The target was a bacterial plasmid stabilization system protein.

Target sequence: MYQVIVLPKALKDLSNLDKSIAKRVTDKLMWLSDKIETINPLALKSNLSGFYKLKIGGYRALYDIDHIKKIIYVHKIGHRKEIYKY

Starting nanobody, numbered sequentially along its chain: EVQLAESGGGLVEPGGSLRLSCAASGRFSAILWMGWGRQAPGKQRELVATISLSLNAKYVDSVKGRFTISRDNAKNTVYLQMNSLKPEDTAVYYCNANYLTLRGGLLESWGQGTQVTVSS

Predicted complex (target, then binder):
Amino acid sequence: MYQVIVLPKALKDLSNLDKSIAKRVTDKLMWLSDKIETINPLALKSNLSGFYKLKIGGYRALYDIDHIKKIIYVHKIGHRKEIYKY
Amino acid sequence: EVQLAESGGGLVEPGGSLRLSCAASGRFSAILWMGWGRQAPGKQRELVATISLSLNAKYVDSVKGRFTISRDNAKNTVYLQMNSLKPEDTAVYYCNANYLTLRGGLLESWGQGTQVTVSS
């Protein structure tokens, strides 16, 4: 079982969402924390920046993983059109 | 799981003031929203004020300008300053929190309630 740490930028992103959307995002984060222990490590390939994207409808959560500490770090949450503006 | 402990209720004359506080304790990653609901006799509970982790506050129209919500993120405590109290504000006031679990889920918790009575 992996812990999920929502980092400060992503916490702000999440607190600015409508509560129903925030619930959908957090449900998917919980799903990820549960499934990551059973997912084939090769299927978790990151992009060139070393981050992964979790798809939640029209939203994306940008995250990385510390497999030694079993922690998922969530860096940003946003609509797919806006997630890359940084 | 989060436990919420309210305090500050009581009996007050119309036009008076009360300050409610509520401390959150237990196991959580972060509390995204804290707030106050109220339930008057014979009515359904209504959420009257909320405040986000970023300190953005929202109010229902009936309390706007009279109630001020604030939170101390270091103490995981929310306050409701209630001024210019009216008899229609008489209700049980419940603390509310929406929090992240250590696995990234979002859960809601309510306190046991504190009575506020405004009588002439």
């Amino acid at each position: 079982m992996y812990q999920v740490i929502v980092l400060p930028k992503a916490l702000k992103d999440l607190s600015n969402l409508d509560k129903s959307i925030a619930k959908r995002v957090t449900d998917k984060l919980m799903w990820l924390s549960d499934k990551i222990e059973t997912i084939n490590p090769l299927a978790l390939k990151s992009n060139l920046s070393g981050f992964y994207k979790l798809k939640i409808g029209g939203y994306r959560a940008l995250y990385d993983i510390d497999h030694i500490k079993k922690i998922i770090y969530v860096h940003k949450i946003g609509h797919r059109k806006e997630i890359y503006k940084y | 799981e989060v436990q919420l402990a309210e305090s500050g209720g009581g009996l007050v004359e119309p036009g008076g003031s009360l300050r409610l506080s509520c401390a959150a304790s237990g196991r959580f990653s972060a509390i995204l929203w804290m707030g106050w609901g109220r339930q008057a006799p014979g009515k359904q509970r209504e959420l009257v004020a909320t405040i986000s982790l970023s300190l953005n506050a929202k109010y229902v129209d009936s309390v706007k300008g009279r109630f001020t919500i604030s939170r101390d993120n270091a103490k995981n405590t929310v306050y409701l300053q209630m001024n210019s109290l009216k008899p229609e504000d008489t209700a049980v006031y419940y603390c509310n929190a929406n929090y992240l679990t250590l696995r990234g889920g979002l859960l809601e918790s309510w306190g046991q309630g504190t009575q506020v009575t405004v009588s002439s």

All structures and binding outcomes were computed, not measured.

## Candidate 1: L100F

The takeaway for L100F was that predicted binding deteriorated sharply. In the nanobody's CDR3, L100 had rested against target V6, L14 and T26, whereas the mutant could not be placed reliably. The rigid phenyl ring may have been too bulky for this mostly nonpolar patch.

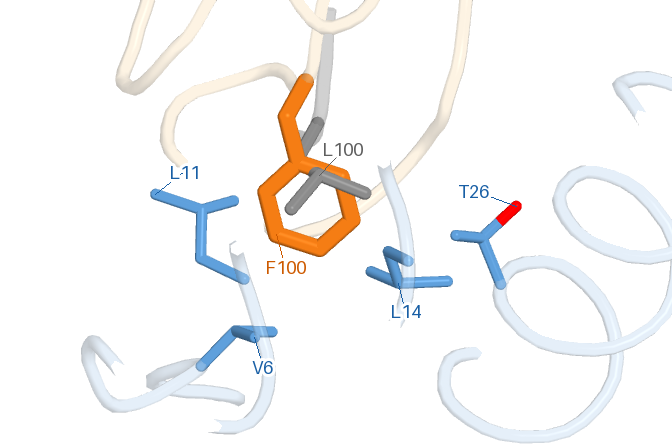
L100F is shown with the old side chain gray, the new one orange and target V6, L11, L14 and T26 blue. In every panel, a dashed line is a polar contact in that particular model; the discussion ignores those that don't recur across predictions.

## Candidate 2: W33L

With W33L, modelled binding fell far below that of the running best. W33 in CDR1 had covered target S15, K19 and A22. No credible complex emerged with leucine, which suggested that hydrophobicity alone could not replace the broad indole ring.

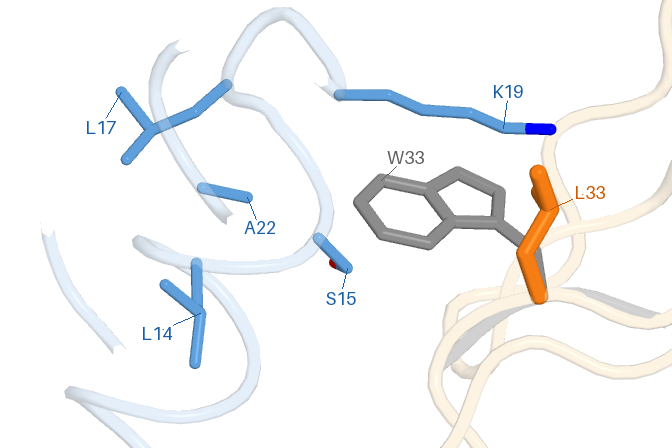
W33L is overlaid on the earlier pose beside target S15, K19 and A22.

## Candidate 3: A30W, L32K, W33D

The A30W, L32K and W33D variant was expected to bind much more weakly than the running best. These CDR1 positions had touched target L11, L14 and the patch around K19, respectively. The new arrangement was uncertain, and crowding, burial of charge or loss of W33 could each have contributed.

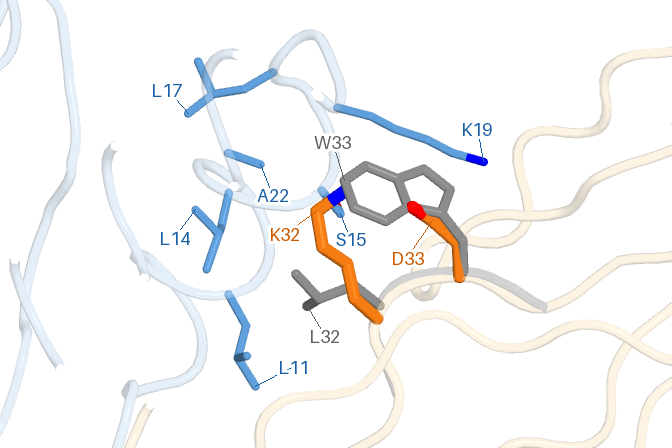
W33D and L32K are overlaid on the earlier pose near target L14, S15, K19 and A22.

## Candidate 4: L32I, G104D, G105S

With L32I, G104D and G105S applied, predicted binding was greatly reduced, and no dependable binding mode remained. Nanobody L32 had contacted target L14, while both CDR3 glycines had grazed target T26 and M30. Polar replacements may have suited that surface poorly or restricted the loop.

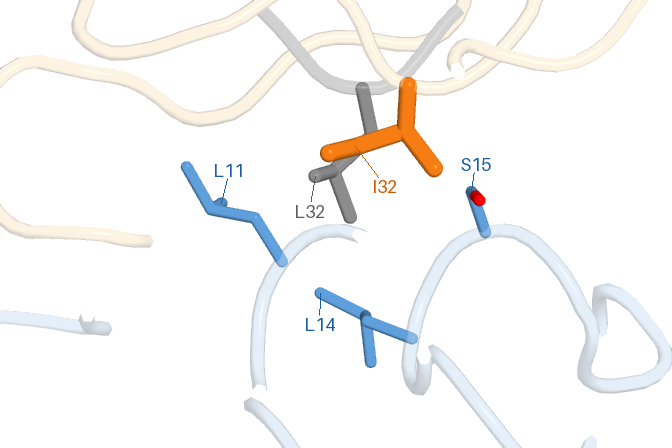
L32I is shown with target L11, L14 and S15.

## Candidate 5: L32I

Under L32I alone, the modelled interface became stronger. Isoleucine kept the contact with target L14 and added S15, perhaps because its branching fitted the helix surface better. This pointed to the glycine mutations as the previous candidate's problem. L32I was carried forward.

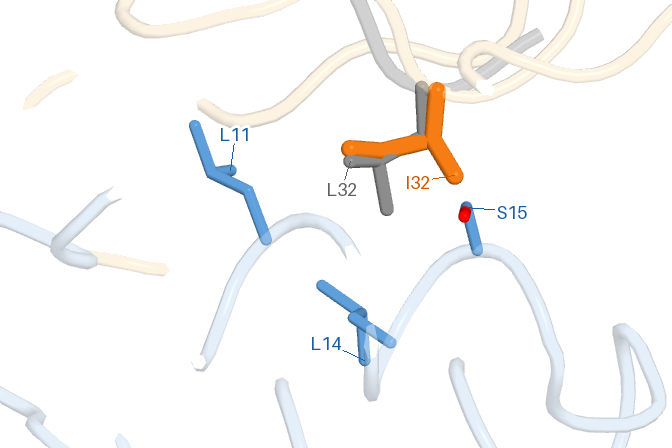
L32I is shown against target L11, L14 and S15.

## Candidate 6: L102K

For L102K, predicted binding held steady. This CDR3 position kept its main-chain hydrogen bond to the backbone of target V4, an interaction that requires no particular side chain. Neighbouring R103 gained hydrogen bonds to target Y2 and S33 without evident benefit, and the mutation was not kept.

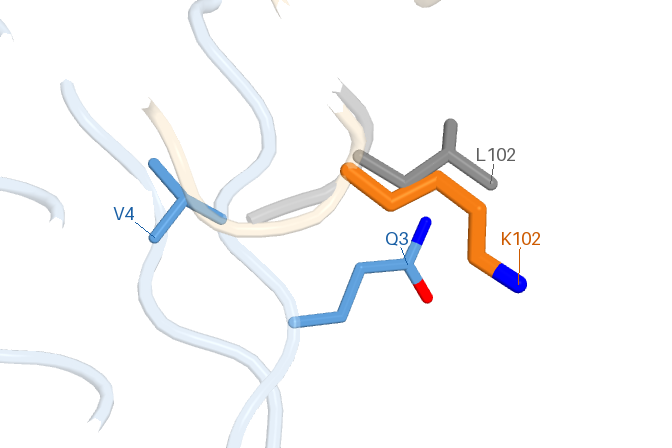
L102K is shown beside target Q3 and V4.

## Candidate 7: I32M, W33S

I32M with W33S left computed binding far poorer than in the running best. The replaced residues had together covered target L14, S15, K19 and A22, and the mutant had no trustworthy placement. Serine probably supplied too little surface, although methionine's effect was not separated.

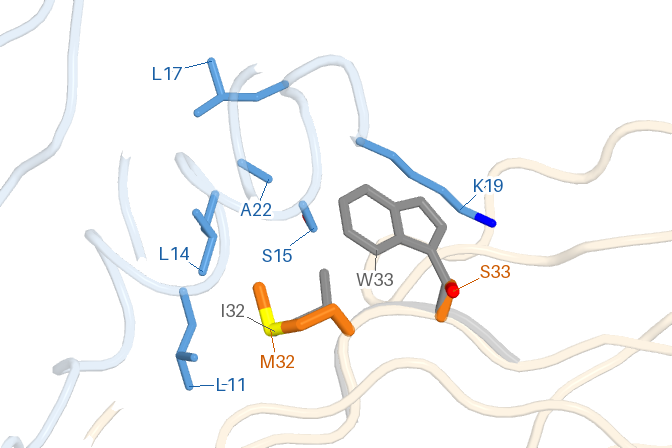
I32M and W33S are overlaid on the earlier pose near target L14, S15, K19 and A22.

## Candidate 8: I32F, L102F

The I32F and L102F variant was expected to bind far more weakly than the running best. Nanobody I32 had fitted against target L14 and S15, and L102 had paired with the backbone of target V4. Either ring might have crowded its site, but the complex was too uncertain to tell.

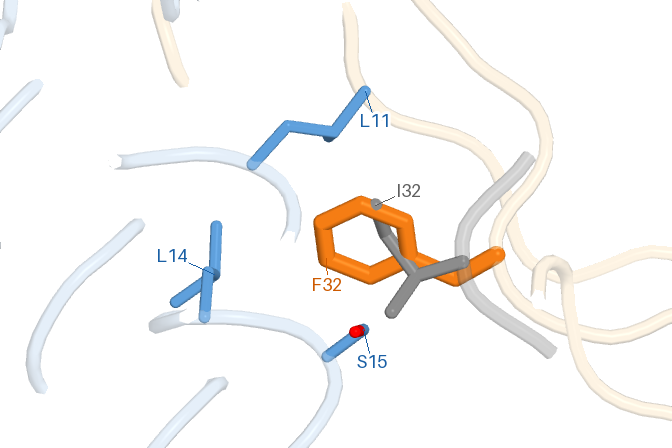
I32F is shown with target L11, L14 and S15.

## Candidate 9: L100T, R103L

With L100T and R103L applied, predicted binding was maintained. The smaller T100 only brushed target L14 and T26. Position 103 lost its salt bridge to target D34, stayed against M1 and bonded to S33 through its backbone. New backbone hydrogen bonds from nanobody G105 and L106 to target T26 may have offset the losses. Neither mutation was kept.

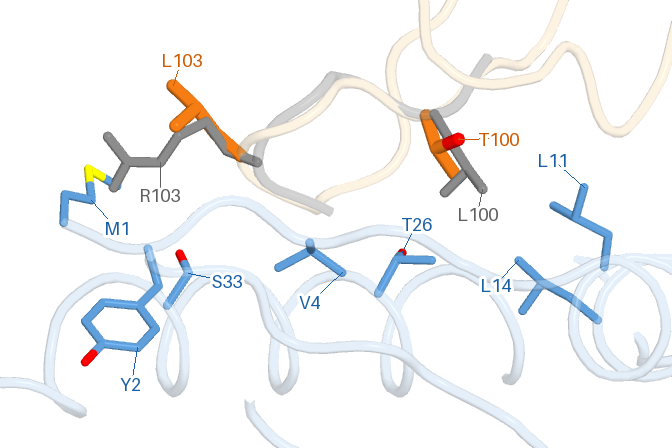
R103L and L100T are shown with target M1, L14, T26 and S33.

## Candidate 10: A30L, I32L, L106P

Under A30L, I32L and L106P, the modelled interface became much weaker, with no well-defined geometry. I32L merely restored the starting residue, so suspicion fell on the others. Leucine at 30 may have crowded target L11, or proline may have distorted CDR3 where L106 had met target A22, K23 and T26.

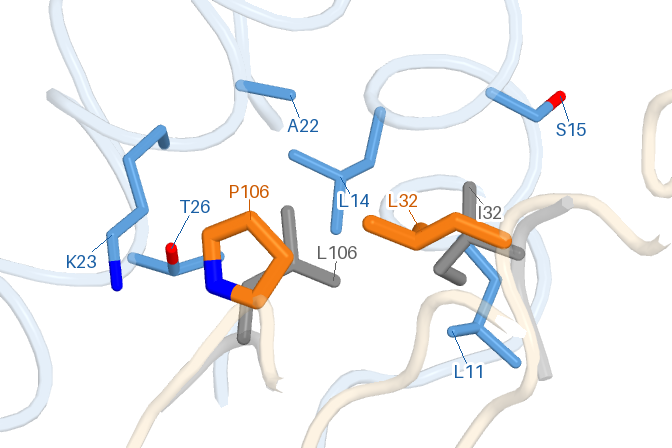
L106P and I32L are overlaid on the earlier pose near target L14, S15, A22, K23 and T26.

## Candidate 11: W33Q

The result for W33Q was a steep decline in predicted binding, without a convincing complex. Glutamine can donate hydrogen bonds, as tryptophan can, but apparently could not replace the flat ring lying across target S15, K19 and A22.

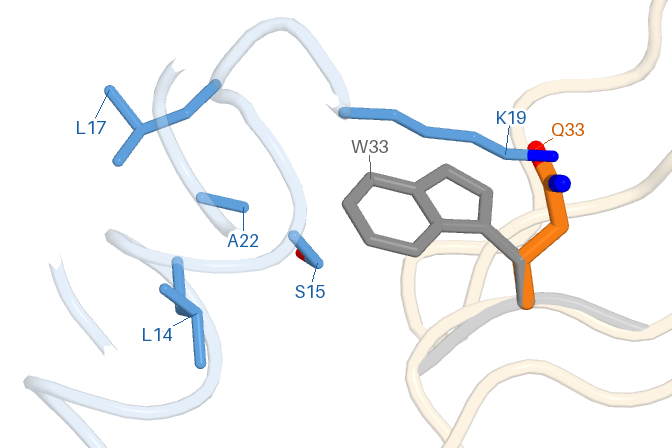
W33Q is overlaid on the earlier pose beside target S15, K19 and A22.

## Candidate 12: G104A

G104A left computed binding level with the running best. Alanine settled against target V4, which glycine had only skimmed, while nanobody L100 lost its packing with target T26. The changes may have cancelled, and the mutation was dropped.

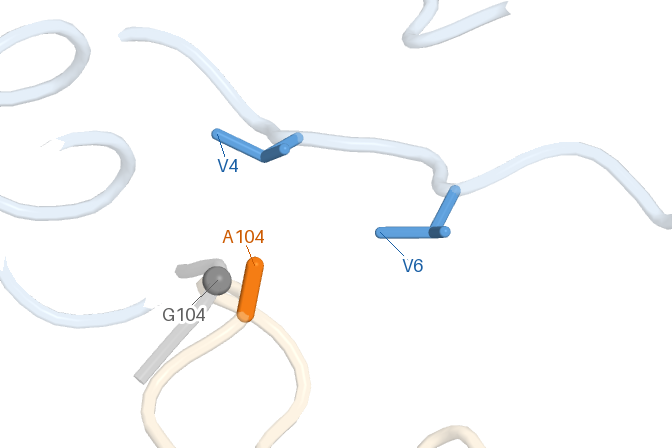
G104A is shown with target V4 and V6.

## Candidate 13: S52N, G104L

The S52N and G104L variant was expected to bind more strongly than the running best, and replaced it. In CDR2, S52 had scarcely reached target S15, whereas N52 hydrogen-bonded to that residue's backbone and to N16. L104 made firm contact with the nonpolar target residues V4, L29 and M30.

Nanobody W33 and L53 also gained hydrogen bonds to target S15, while S54 lost its own and L100 withdrew from target V6 and L14. The polar network, the added hydrophobic burial or both could explain the gain.

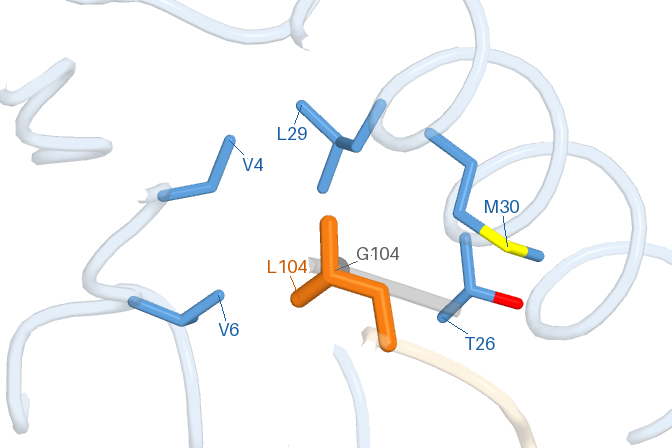
G104L is shown among target V4, V6, T26, L29 and M30.

## Candidate 14: L100V, L104Y

With L100V and L104Y applied, predicted binding was severely reduced. The shorter V100 no longer sat firmly on target T26, and Y104 merely grazed target M30 where leucine had engaged V4, L29 and M30. Nanobody L53 also lost contacts with target K12 and S15. Tyrosine may have been too large or polar, though valine could have shared the blame.

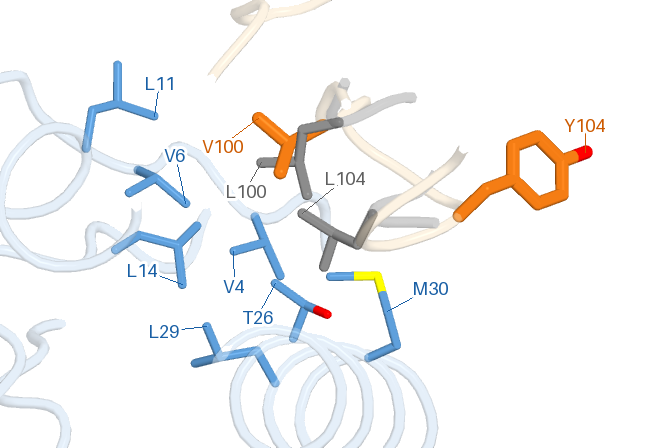
L104Y and L100V are shown with target V4, L14, T26, L29 and M30.

## Candidate 15: I32Y, L104T

Under I32Y and L104T, the computed interface became far weaker, and the nanobody's placement was unreliable. Tyrosine may have been too bulky for isoleucine's site at target L14 and S15, or threonine too short and polar to span target V4, L29 and M30.

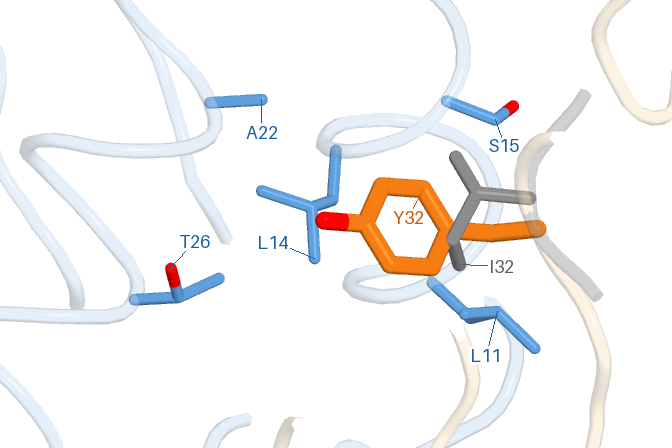
I32Y is shown near target L11, L14, S15, A22 and T26.

## Candidate 16: I32L, N98D, R103M

For I32L, N98D and R103M, predicted binding improved, and all were kept. In CDR3, D98 turned a hydrogen bond with target K19 into a salt bridge. L32 stayed against target L14 and S15 and added a backbone hydrogen bond to S15. M103, like the arginine it replaced, only skirted target M30. The charge pair was a plausible cause, but no mutation was isolated.

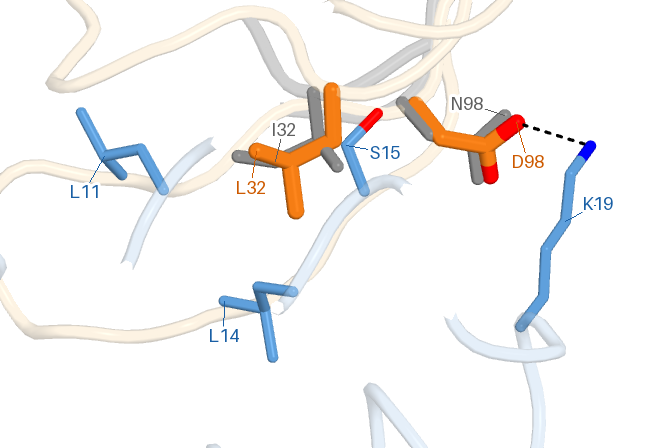
I32L and N98D are shown with target L11, L14, S15 and K19.

## The final design and the target's preferences

Candidate 16 was the best overall and was predicted to bind far better than the start. It carried S52N, N98D, R103M and G104L, with position 32 back to leucine.

Final sequence: EVQLAESGGGLVEPGGSLRLSCAASGRFSAILWMGWGRQAPGKQRELVATINLSLNAKYVDSVKGRFTISRDNAKNTVYLQMNSLKPEDTAVYYCNADYLTLMLGLLESWGQGTQVTVSS

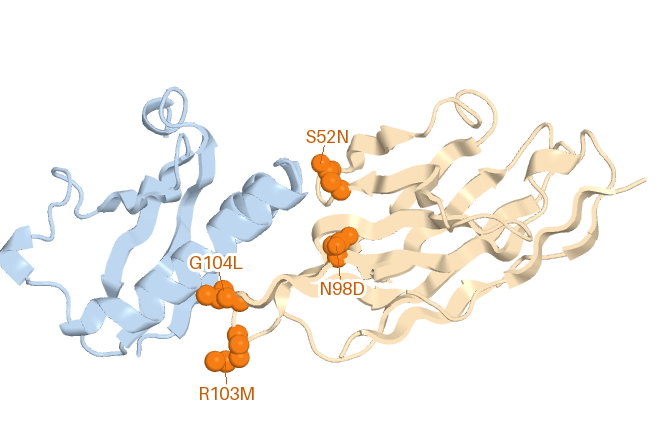
The final complex is shown with the target pale blue, the nanobody pale orange and side chains that differ from the start as orange spheres.

The predictions favored tryptophan at nanobody position 33 over target S15, K19 and A22, and leucine or isoleucine at 32 against target L14. They also favored, in combination with other mutations, asparagine at 52 bonding to target S15 and N16, aspartate at 98 opposite target K19, and leucine at 104 on target V4, L29 and M30. Nanobody A30, L53, L100 and L106 supplied further nonpolar contact, while positions 102 and 103 tolerated some change.

They disfavored every tested replacement of W33, as well as phenylalanine at 100. Aromatic or charged residues at 32, larger residues at 30, polar residues at 104 and proline at 106 also appeared best avoided, although each was seen only alongside other mutations.